# Side-chain replacements in a minibinder against a Flavobacterium PARP-type domain

The binder covered an exposed strand edge at the N-terminus of its target, a PARP-type domain-containing protein from an unclassified Flavobacterium, along with neighbouring loops and part of a helix. All structures and binding outcomes here were predicted by computer, and none came from an assay.

Target sequence: MAIIIEGRSKCKICGMTMSSKEDLIAFPRFTINEKDPLYFFYDRVFHKECFLNHSQKKNLIEKLIRDGYFDEYKNILDRLENEIK

Starting binder, 94 residues: QRAFKQVILRIRAPSGITVIFHFFLGGGGYSVSADDVEDLRELLEVFGIKNDAEIDRLLEQLISLARRQVKDPEVQEEVIRILRVAFAVARRLQ

Computed backbone of the complex, before any changes:
């Protein structure tokens, strides 16, 4: 469970606050390994644009899809494949 | 089968601040993380909550919202269970 308090909760990528009027992306508790390089995203919410500019975006989305979160992240994968321009 | 579900509950604090609860369901048991504790502490501050009776009223508000918004009984029951676990911790933060 992630709790977002508008104007208080911060995106861990950019350090700026988040609101419900912004395009946000949330990630589940996808690993039990706190040493996973992707643990930065564990059970957290980010600005969607900040995530899509992050160097690990493809690695995380591919892992989530492999692990069975396909329906939640298919649109993100499609966007990533189409934004190679 | 794909049992994974997202549920979003939204409430407003008396100050007018919007608080969003985002649930990922179907992954097994829930436990309160360090990030959850920090969020719950700030939630209590934003709502100006000072005692257990106020925590119970907020919890009942969220449970009522979950019952109205979540149609799948298994998903609804899991959301309510997570809320009860989280707010049991919130009572200790006072």
């Amino acid at each position: 469970m992630a709790i977002i308090i508008e104007g208080r909760s911060k995106c861990k990528i950019c350090g700026m606050t988040m609101s419900s009027k912004e395009d946000l992306i949330a990630f589940p508790r996808f690993t039990i390994n706190e040493k996973d390089p992707l643990y930065f995203f564990y059970d957290r919410v980010f600005h969607k644009e900040c995530f899509l500019n992050h160097s690990q975006k493809k690695n995380l989305i591919e892992k989530l899809i492999r692990d069975g979160y396909f329906d939640e992240y298919k649109n993100i994968l499609d966007r990533l494949e189409n934004e190679i321009k | 089968q794909r049992a994974f579900k997202q549920v979003i509950l939204r409430i407003r604090a008396p100050s007018g601040i919007t608080v969003i609860f985002h649930f990922f369901l179907g992954g097994g048991g829930y436990s309160v993380s360090a990030d959850d504790v920090e969020d719950l502490r700030e939630l209590l501050e934003v709502f100006g909550i000072k005692n257990d009776a106020e925590i119970d009223r907020l919890l009942e508000q969220l449970i009522s919202l979950a019952r109205r918004q979540v149609k799948d009984p298994e998903v609804q029951e899991e959301v309510i269970r997570i809320l009860r676990v989280a707010f049991a911790v919130a009572r200790r933060l006072q």

The binder's second strand paired with the backbone of target Ala2, Ile4 and Glu6. Its first helix lay over target Ile3 and Ile5, and a loop passed target Arg29. Each trial modified the current lead, initially the starting binder, and was compared with it. Residues below belong to the binder unless assigned to the target.

## Trial 1: tryptophan in place of Val46 and Ile82

This pair came out behind in the prediction. In the first helix, Trp46 leaned on target Ile5 and Arg8, which valine had only grazed. In the third helix, Trp82 met target Arg29 instead of target Met1, and Tyr30 lost both of those partners. The bulky rings may have crowded existing contacts.

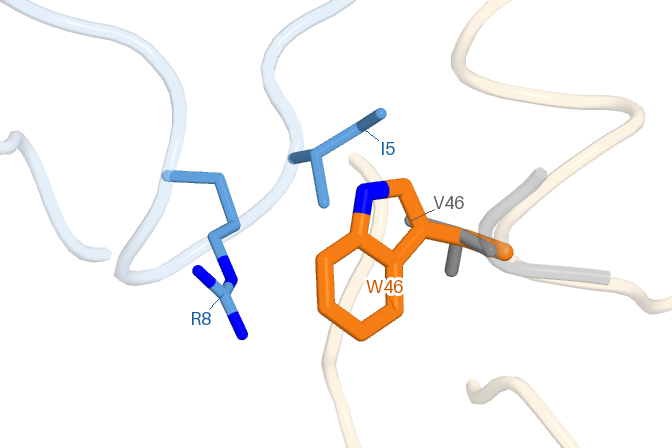
Tryptophan in place of Val46 beside target Ile5 and Arg8, with the old side chain gray, the new one orange and target residues blue. Here and below, any dashes link polar atoms that lie close in one sampled model; the text counts only contacts that most of the models share.

## Trial 2: threonine in place of Phe4, tyrosine in place of Ser31

These replacements were predicted to be neutral and were not kept. Thr4, in the first strand, held phenylalanine's contact with target Tyr69 but lost target Glu72. In the loop, Tyr31 retained the backbone hydrogen bond to target Arg29 and added a bond to target Tyr42. Loss and gain may have cancelled.

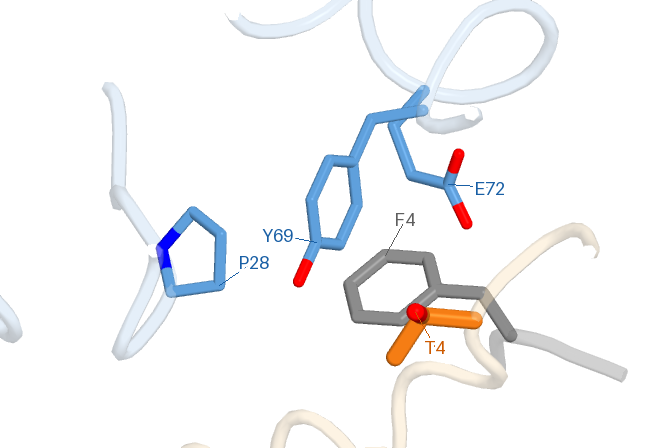
Threonine in place of Phe4, with target Pro28, Tyr69 and Glu72.

## Trial 3: valine in place of Ile20 and Leu43

The two valines were predicted to be tolerated, with no real gain, so the starting binder stayed. Val20 preserved the strand pairing with target Ile4, while its side chain traded target Ile4 and Ser20 for target Glu6. In the first helix, Val43 sat more closely against target Ile5. Both sites apparently accepted a smaller hydrophobic group.

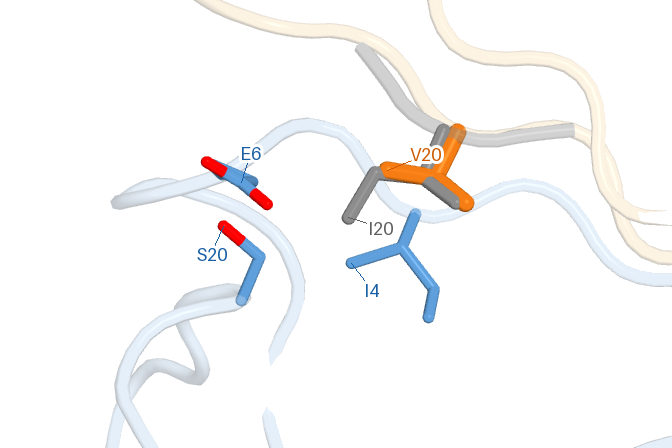
Valine in place of Ile20, with target Ile4, Glu6 and Ser20.

## Trial 4: valine in place of Asp36, serine in place of Asp39

These first-helix replacements were expected to enhance affinity, and the design became the current lead. Asp36 had formed a salt bridge with target Arg29 but lay near the like charge of target Asp43. Val36 instead rested against target Met1, while Ser39 kept the contact with target Ile3. Removing two carboxylates from a largely hydrophobic patch plausibly helped, though their separate effects were untested.

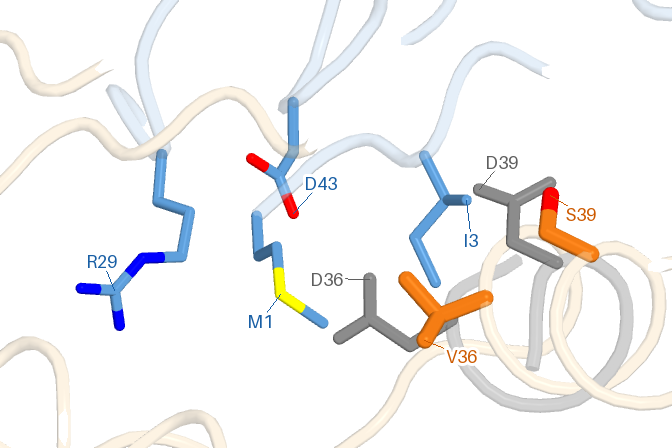
Valine in place of Asp36 and serine in place of Asp39, with target Met1, Ile3, Arg29 and Asp43.

## Trial 5: proline in place of Thr18 and Phe23

The prolines were predicted to diminish binding sharply. Both sat in the pairing strand, where Pro18 still bonded to the backbone of target Glu6 and Pro23 still touched target Met1. However, Tyr30 and Val36 lost that methionine. Proline lacks an amide hydrogen and restricts the backbone, so it may have distorted the strand.

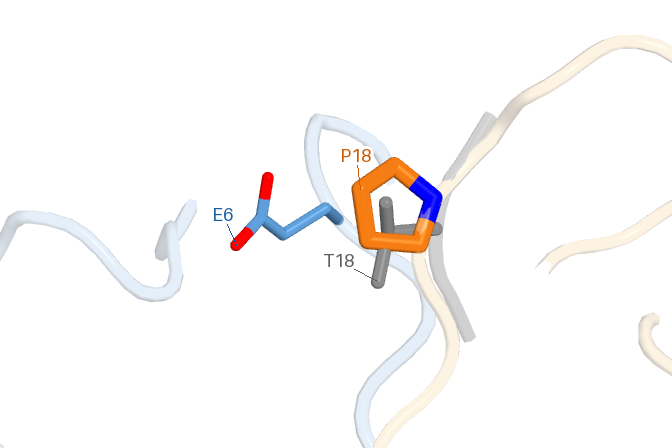
Proline in place of Thr18, with target Glu6.

## Trial 6: asparagine in place of Phe4, glutamine in place of Gly29

This combination came out ahead in the prediction and became the current lead. Asn4, like threonine earlier, touched target Tyr69 but not target Glu72. Gln29 kept glycine's backbone hydrogen bond to target Arg29, and Gly28 gained another. A better-placed loop was one possible explanation, but neither replacement was isolated.

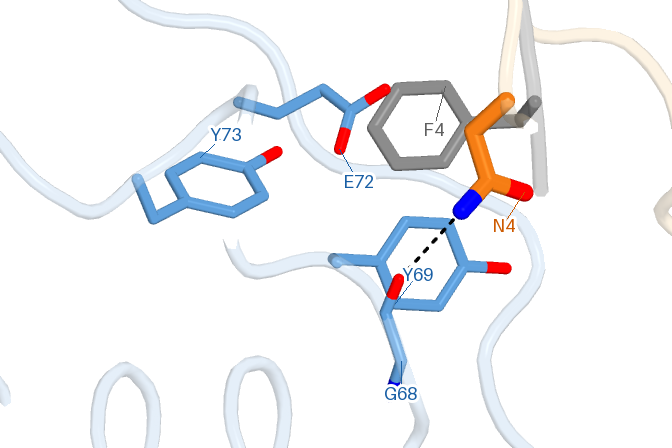
Asparagine in place of Phe4, with target Gly68, Tyr69, Glu72 and Tyr73.

## Trial 7: proline in place of Thr18 and Phe23

On the updated lead, this pair was again predicted to be strongly deleterious. Thr18 had bonded to target Glu6 and Phe23 had touched target Met1. With prolines there, the binder could not be placed reliably, so no new contacts could be interpreted.

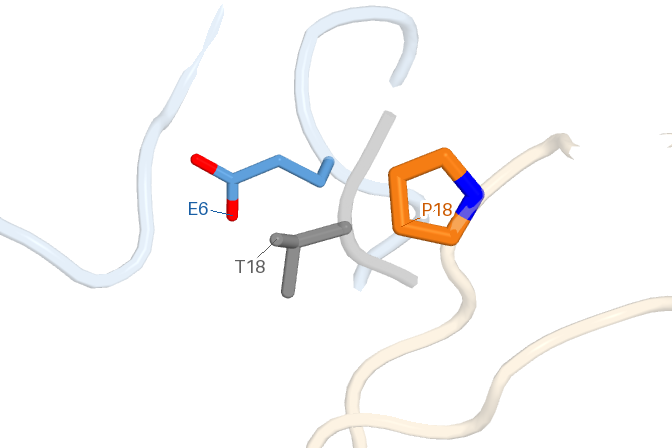
Proline in place of Thr18, with target Glu6.

## Trial 8: asparagine in place of Arg2, valine in place of His22

Predicted affinity fell steeply with these replacements. Near the binder's N-terminus, Arg2 had brushed target Gly68, whereas Asn2 found no lasting partner. Val22 maintained strand pairing with target Ala2 but lost histidine's contact with target Ala26, perhaps through shorter reach. Target Arg29 also lost its bonds with Gly28 and Glu78.

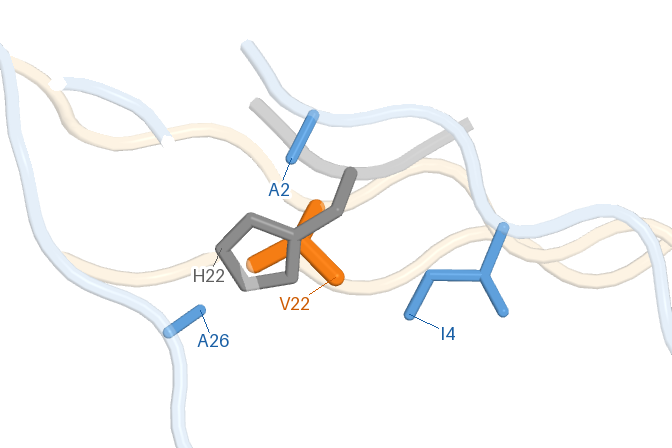
Valine in place of His22, with target Ala2, Ile4 and Ala26.

## Trial 9: proline in place of Ser31, arginine in place of Glu38

The design came out far behind in the prediction. Neither original residue had consistently touched the target. Pro31 skimmed target Arg29 and Tyr42, while Arg38, in the first helix, brought positive charge near target Lys12. Gly28 and Glu78 lost their bonds to target Arg29. Repulsion, a reshaped loop or both could have been responsible.

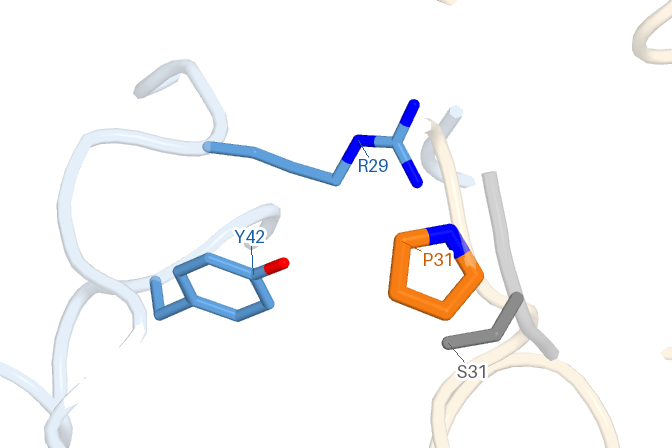
Proline in place of Ser31, with target Arg29 and Tyr42.

## Trial 10: proline in place of Phe23

Alone, this replacement was predicted to be highly damaging. Pro23 still touched target Met1, but Tyr30 no longer did, and Gly28 and Gln29 lost their backbone bonds to target Arg29. A proline here evidently sufficed for a large setback, probably by misaligning the following loop.

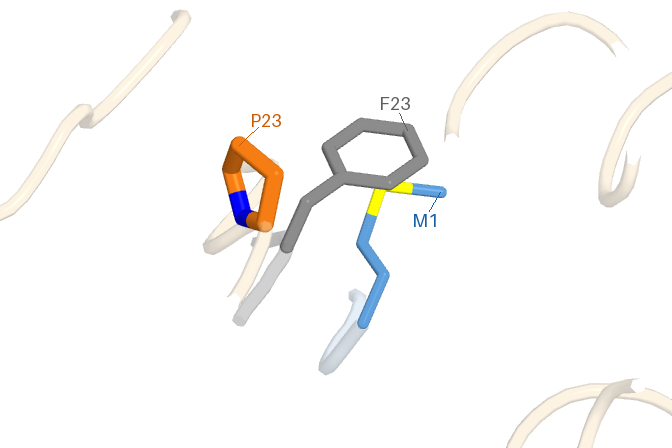
Proline in place of Phe23, with target Met1.

## Trial 11: asparagine in place of Arg2, aspartate in place of Gly28

Together these were expected to reduce affinity greatly. Asn2 grazed target Asp71 rather than target Gly68. Asp28 kept the backbone bond to target Arg29 but formed no salt bridge, while Glu78 lost its bridge and Tyr30 lost target Met1 and Arg29. The loop may have needed glycine's flexibility, although Asn2 could also have contributed.

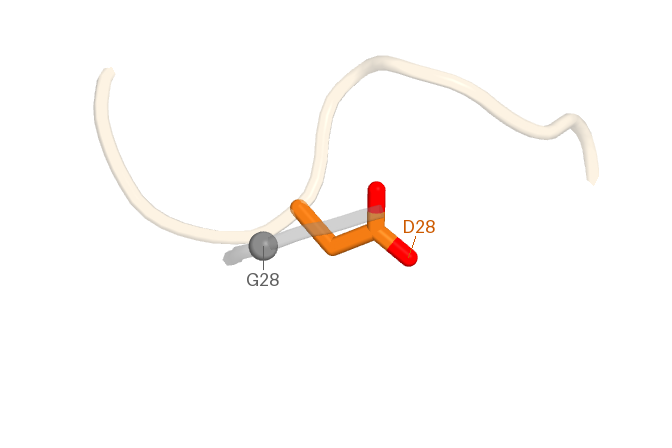
Aspartate in place of Gly28, with no target residue near enough to draw.

## Trial 12: threonine in place of Arg12, proline in place of Ser31

A large drop in binding was predicted for this pair. Position 12, in the first strand, had no stable target contact before or after, and Pro31 only brushed target Tyr42. As in trial 9, target Arg29 lost Gly28 and Glu78, which suggested, without proving, that the shared proline disturbed the loop.

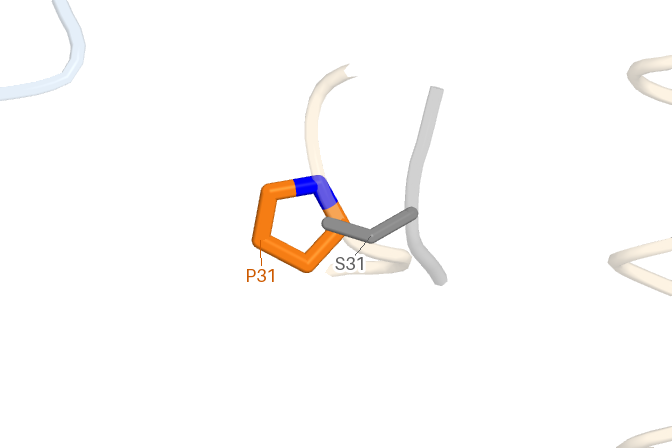
Proline in place of Ser31, with no target residue within drawing range.

## Trial 13: threonine in place of Gln1

This replacement was predicted to be neutral, leaving the current lead unchanged. Thr1 hydrogen-bonded to target Asp71, where glutamine had lacked a regular partner. An exposed bond at a chain end competes with water, which may explain why it added so little.

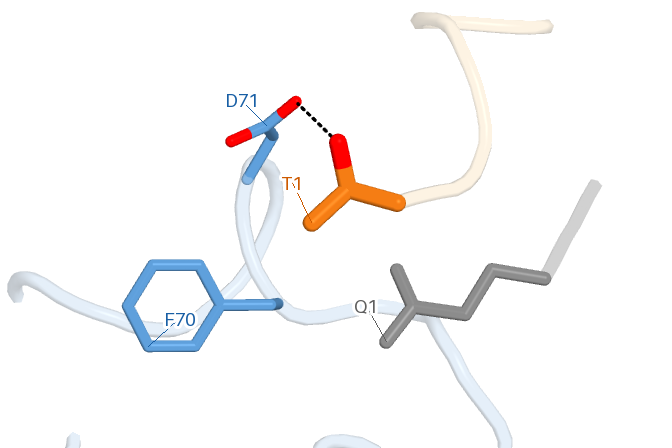
Threonine in place of Gln1, with target Phe70 and Asp71 and the old binder superimposed on the new pose.

## Trial 14: aspartate in place of Gly27

Aspartate here was predicted to boost binding, and the design became the current lead. Glycine had scarcely reached target Arg29, whereas Asp27 formed a salt bridge with it, the likeliest source of the gain. Elsewhere, Arg2 engaged target Asp67 and Tyr69, and Gln6 met target Phe70, although Asn4, Gly28 and Tyr30 each lost a contact.

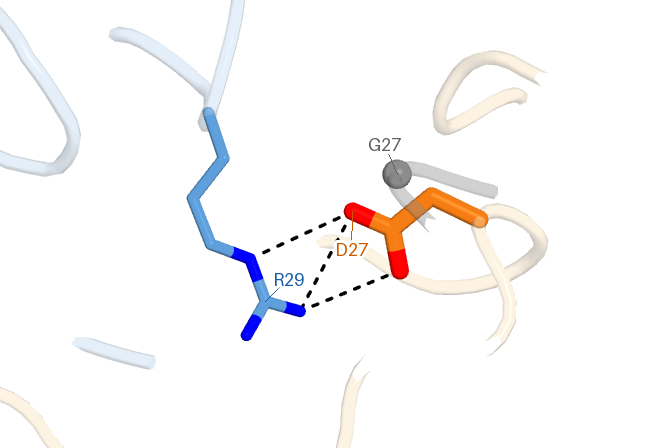
Aspartate in place of Gly27, with target Arg29.

## Trial 15: tyrosine in place of Phe24 and Glu45

The tyrosines were predicted to be severely deleterious. Phe24, in the pairing strand, had nestled among target Ala26, Phe27, Pro28 and Phe70. Tyr24 lost the last of these but touched target Glu72 and hydrogen-bonded to target Tyr73 and the Ala26 backbone. In the first helix, Tyr45 newly reached target Arg8. A hydroxyl may have suited the nonpolar pocket poorly, but neither replacement was tested alone.

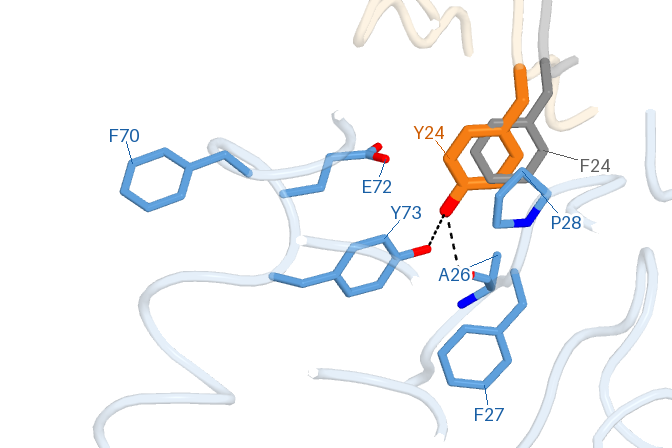
Tyrosine in place of Phe24, with target Ala26, Phe27, Pro28, Phe70, Glu72 and Tyr73.

## Trial 16: alanine in place of Val19

This replacement was expected to reduce affinity markedly. Val19, in the pairing strand, had fitted against target Ile5, while alanine only skimmed target Ile4 and Ile5. Gln6 and Phe24 also lost target Phe70. Valine's hydrophobic branches probably helped seat the strand.

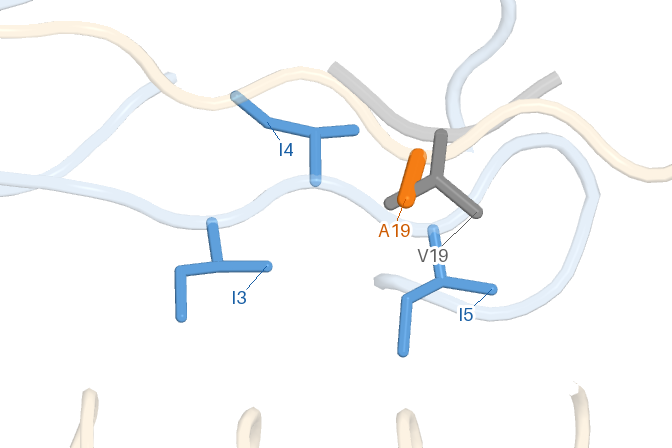
Alanine in place of Val19, with target Ile3, Ile4 and Ile5.

## Trial 17: alanine in place of Gln6, threonine in place of Val19

These came out well behind in the prediction. In the first strand, Ala6 bonded to target Glu72 through its backbone but lost target Phe70. Thr19 merely grazed target Ile3, Ile4 and Ile5, and the Asp27 salt bridge disappeared. Threonine resembles valine in shape, so its polarity may have mattered, though Ala6 confounded the comparison.

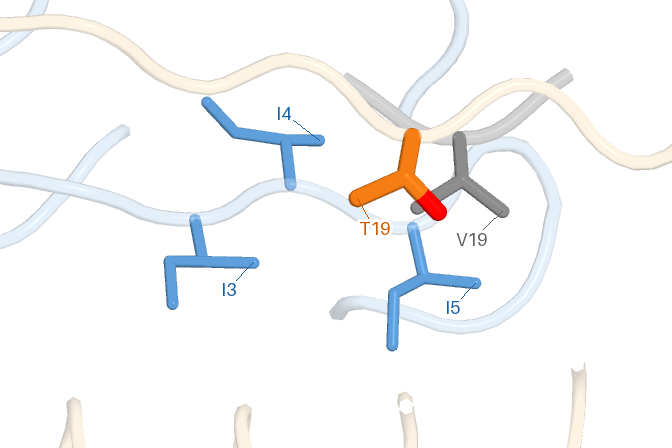
Threonine in place of Val19, with target Ile3, Ile4 and Ile5.

## Trial 18: valine in place of His22

By itself, this replacement was predicted to diminish binding substantially. As in trial 8, pairing with target Ala2 survived and contact with target Ala26 vanished. Gln6 and Phe24 also lost target Phe70. Histidine's ring therefore seemed to supply a fit that valine could not.

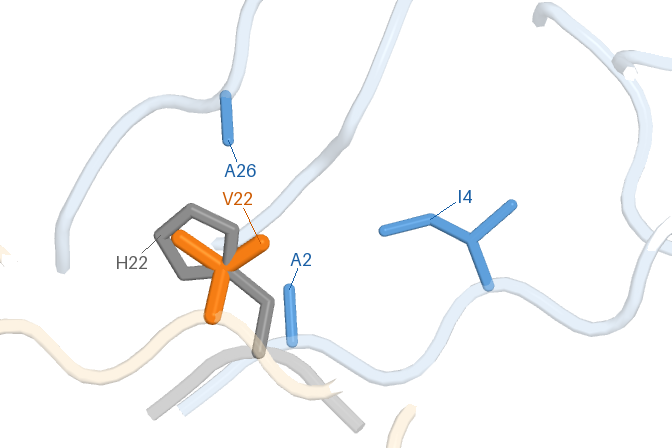
Valine in place of His22, with target Ala2, Ile4 and Ala26.

## The resulting design

The best design was that of trial 14, carrying Asn4, Asp27, Gln29, Val36 and Ser39. It came out far ahead of the starting binder in the prediction, with a confidently modelled interface.

Final sequence: QRANKQVILRIRAPSGITVIFHFFLGDGQYSVSADVVESLRELLEVFGIKNDAEIDRLLEQLISLARRQVKDPEVQEEVIRILRVAFAVARRLQ

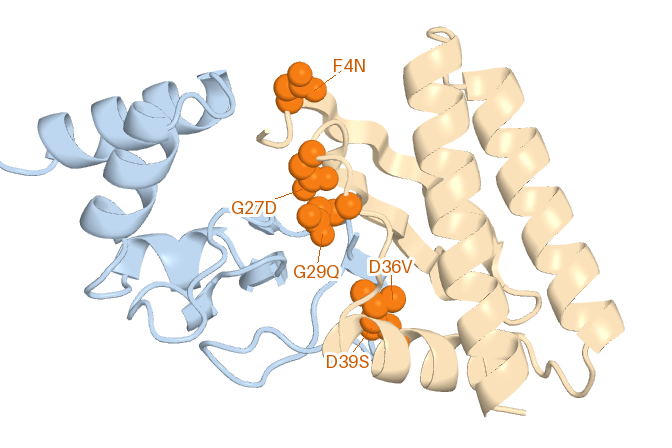
The whole final complex, with the target pale blue, the binder pale orange and side chains that differ from the start as orange spheres.

## What the predictions favored

The predictions favored a regular strand whose positions 18, 20 and 22 paired with target Glu6, Ile4 and Ala2. Its side chains supplied much of the fit: hydrophobic Val19, Phe21 and Phe23 against target Ile5, Ile3 and Met1, the His22 ring against target Ala26, and Phe24 in the pocket beside target Phe70.

Around that strand, the preferred design had uncharged residues at 36 and 39 and acidic ones facing arginines, with Asp27 at target Arg29 and Asp35 at target Arg44. Arg2 and Gln6 reached the target's Asp67 to Glu72 stretch.

The clearest things to avoid were proline at 23, alanine at 19 and valine at 22, each predicted to be damaging alone. Proline at 31, aspartate at 28, threonine at 19, tyrosine at 24, arginine at 38 and tryptophan at 46 or 82 were disfavored only in combinations, so that evidence was weaker.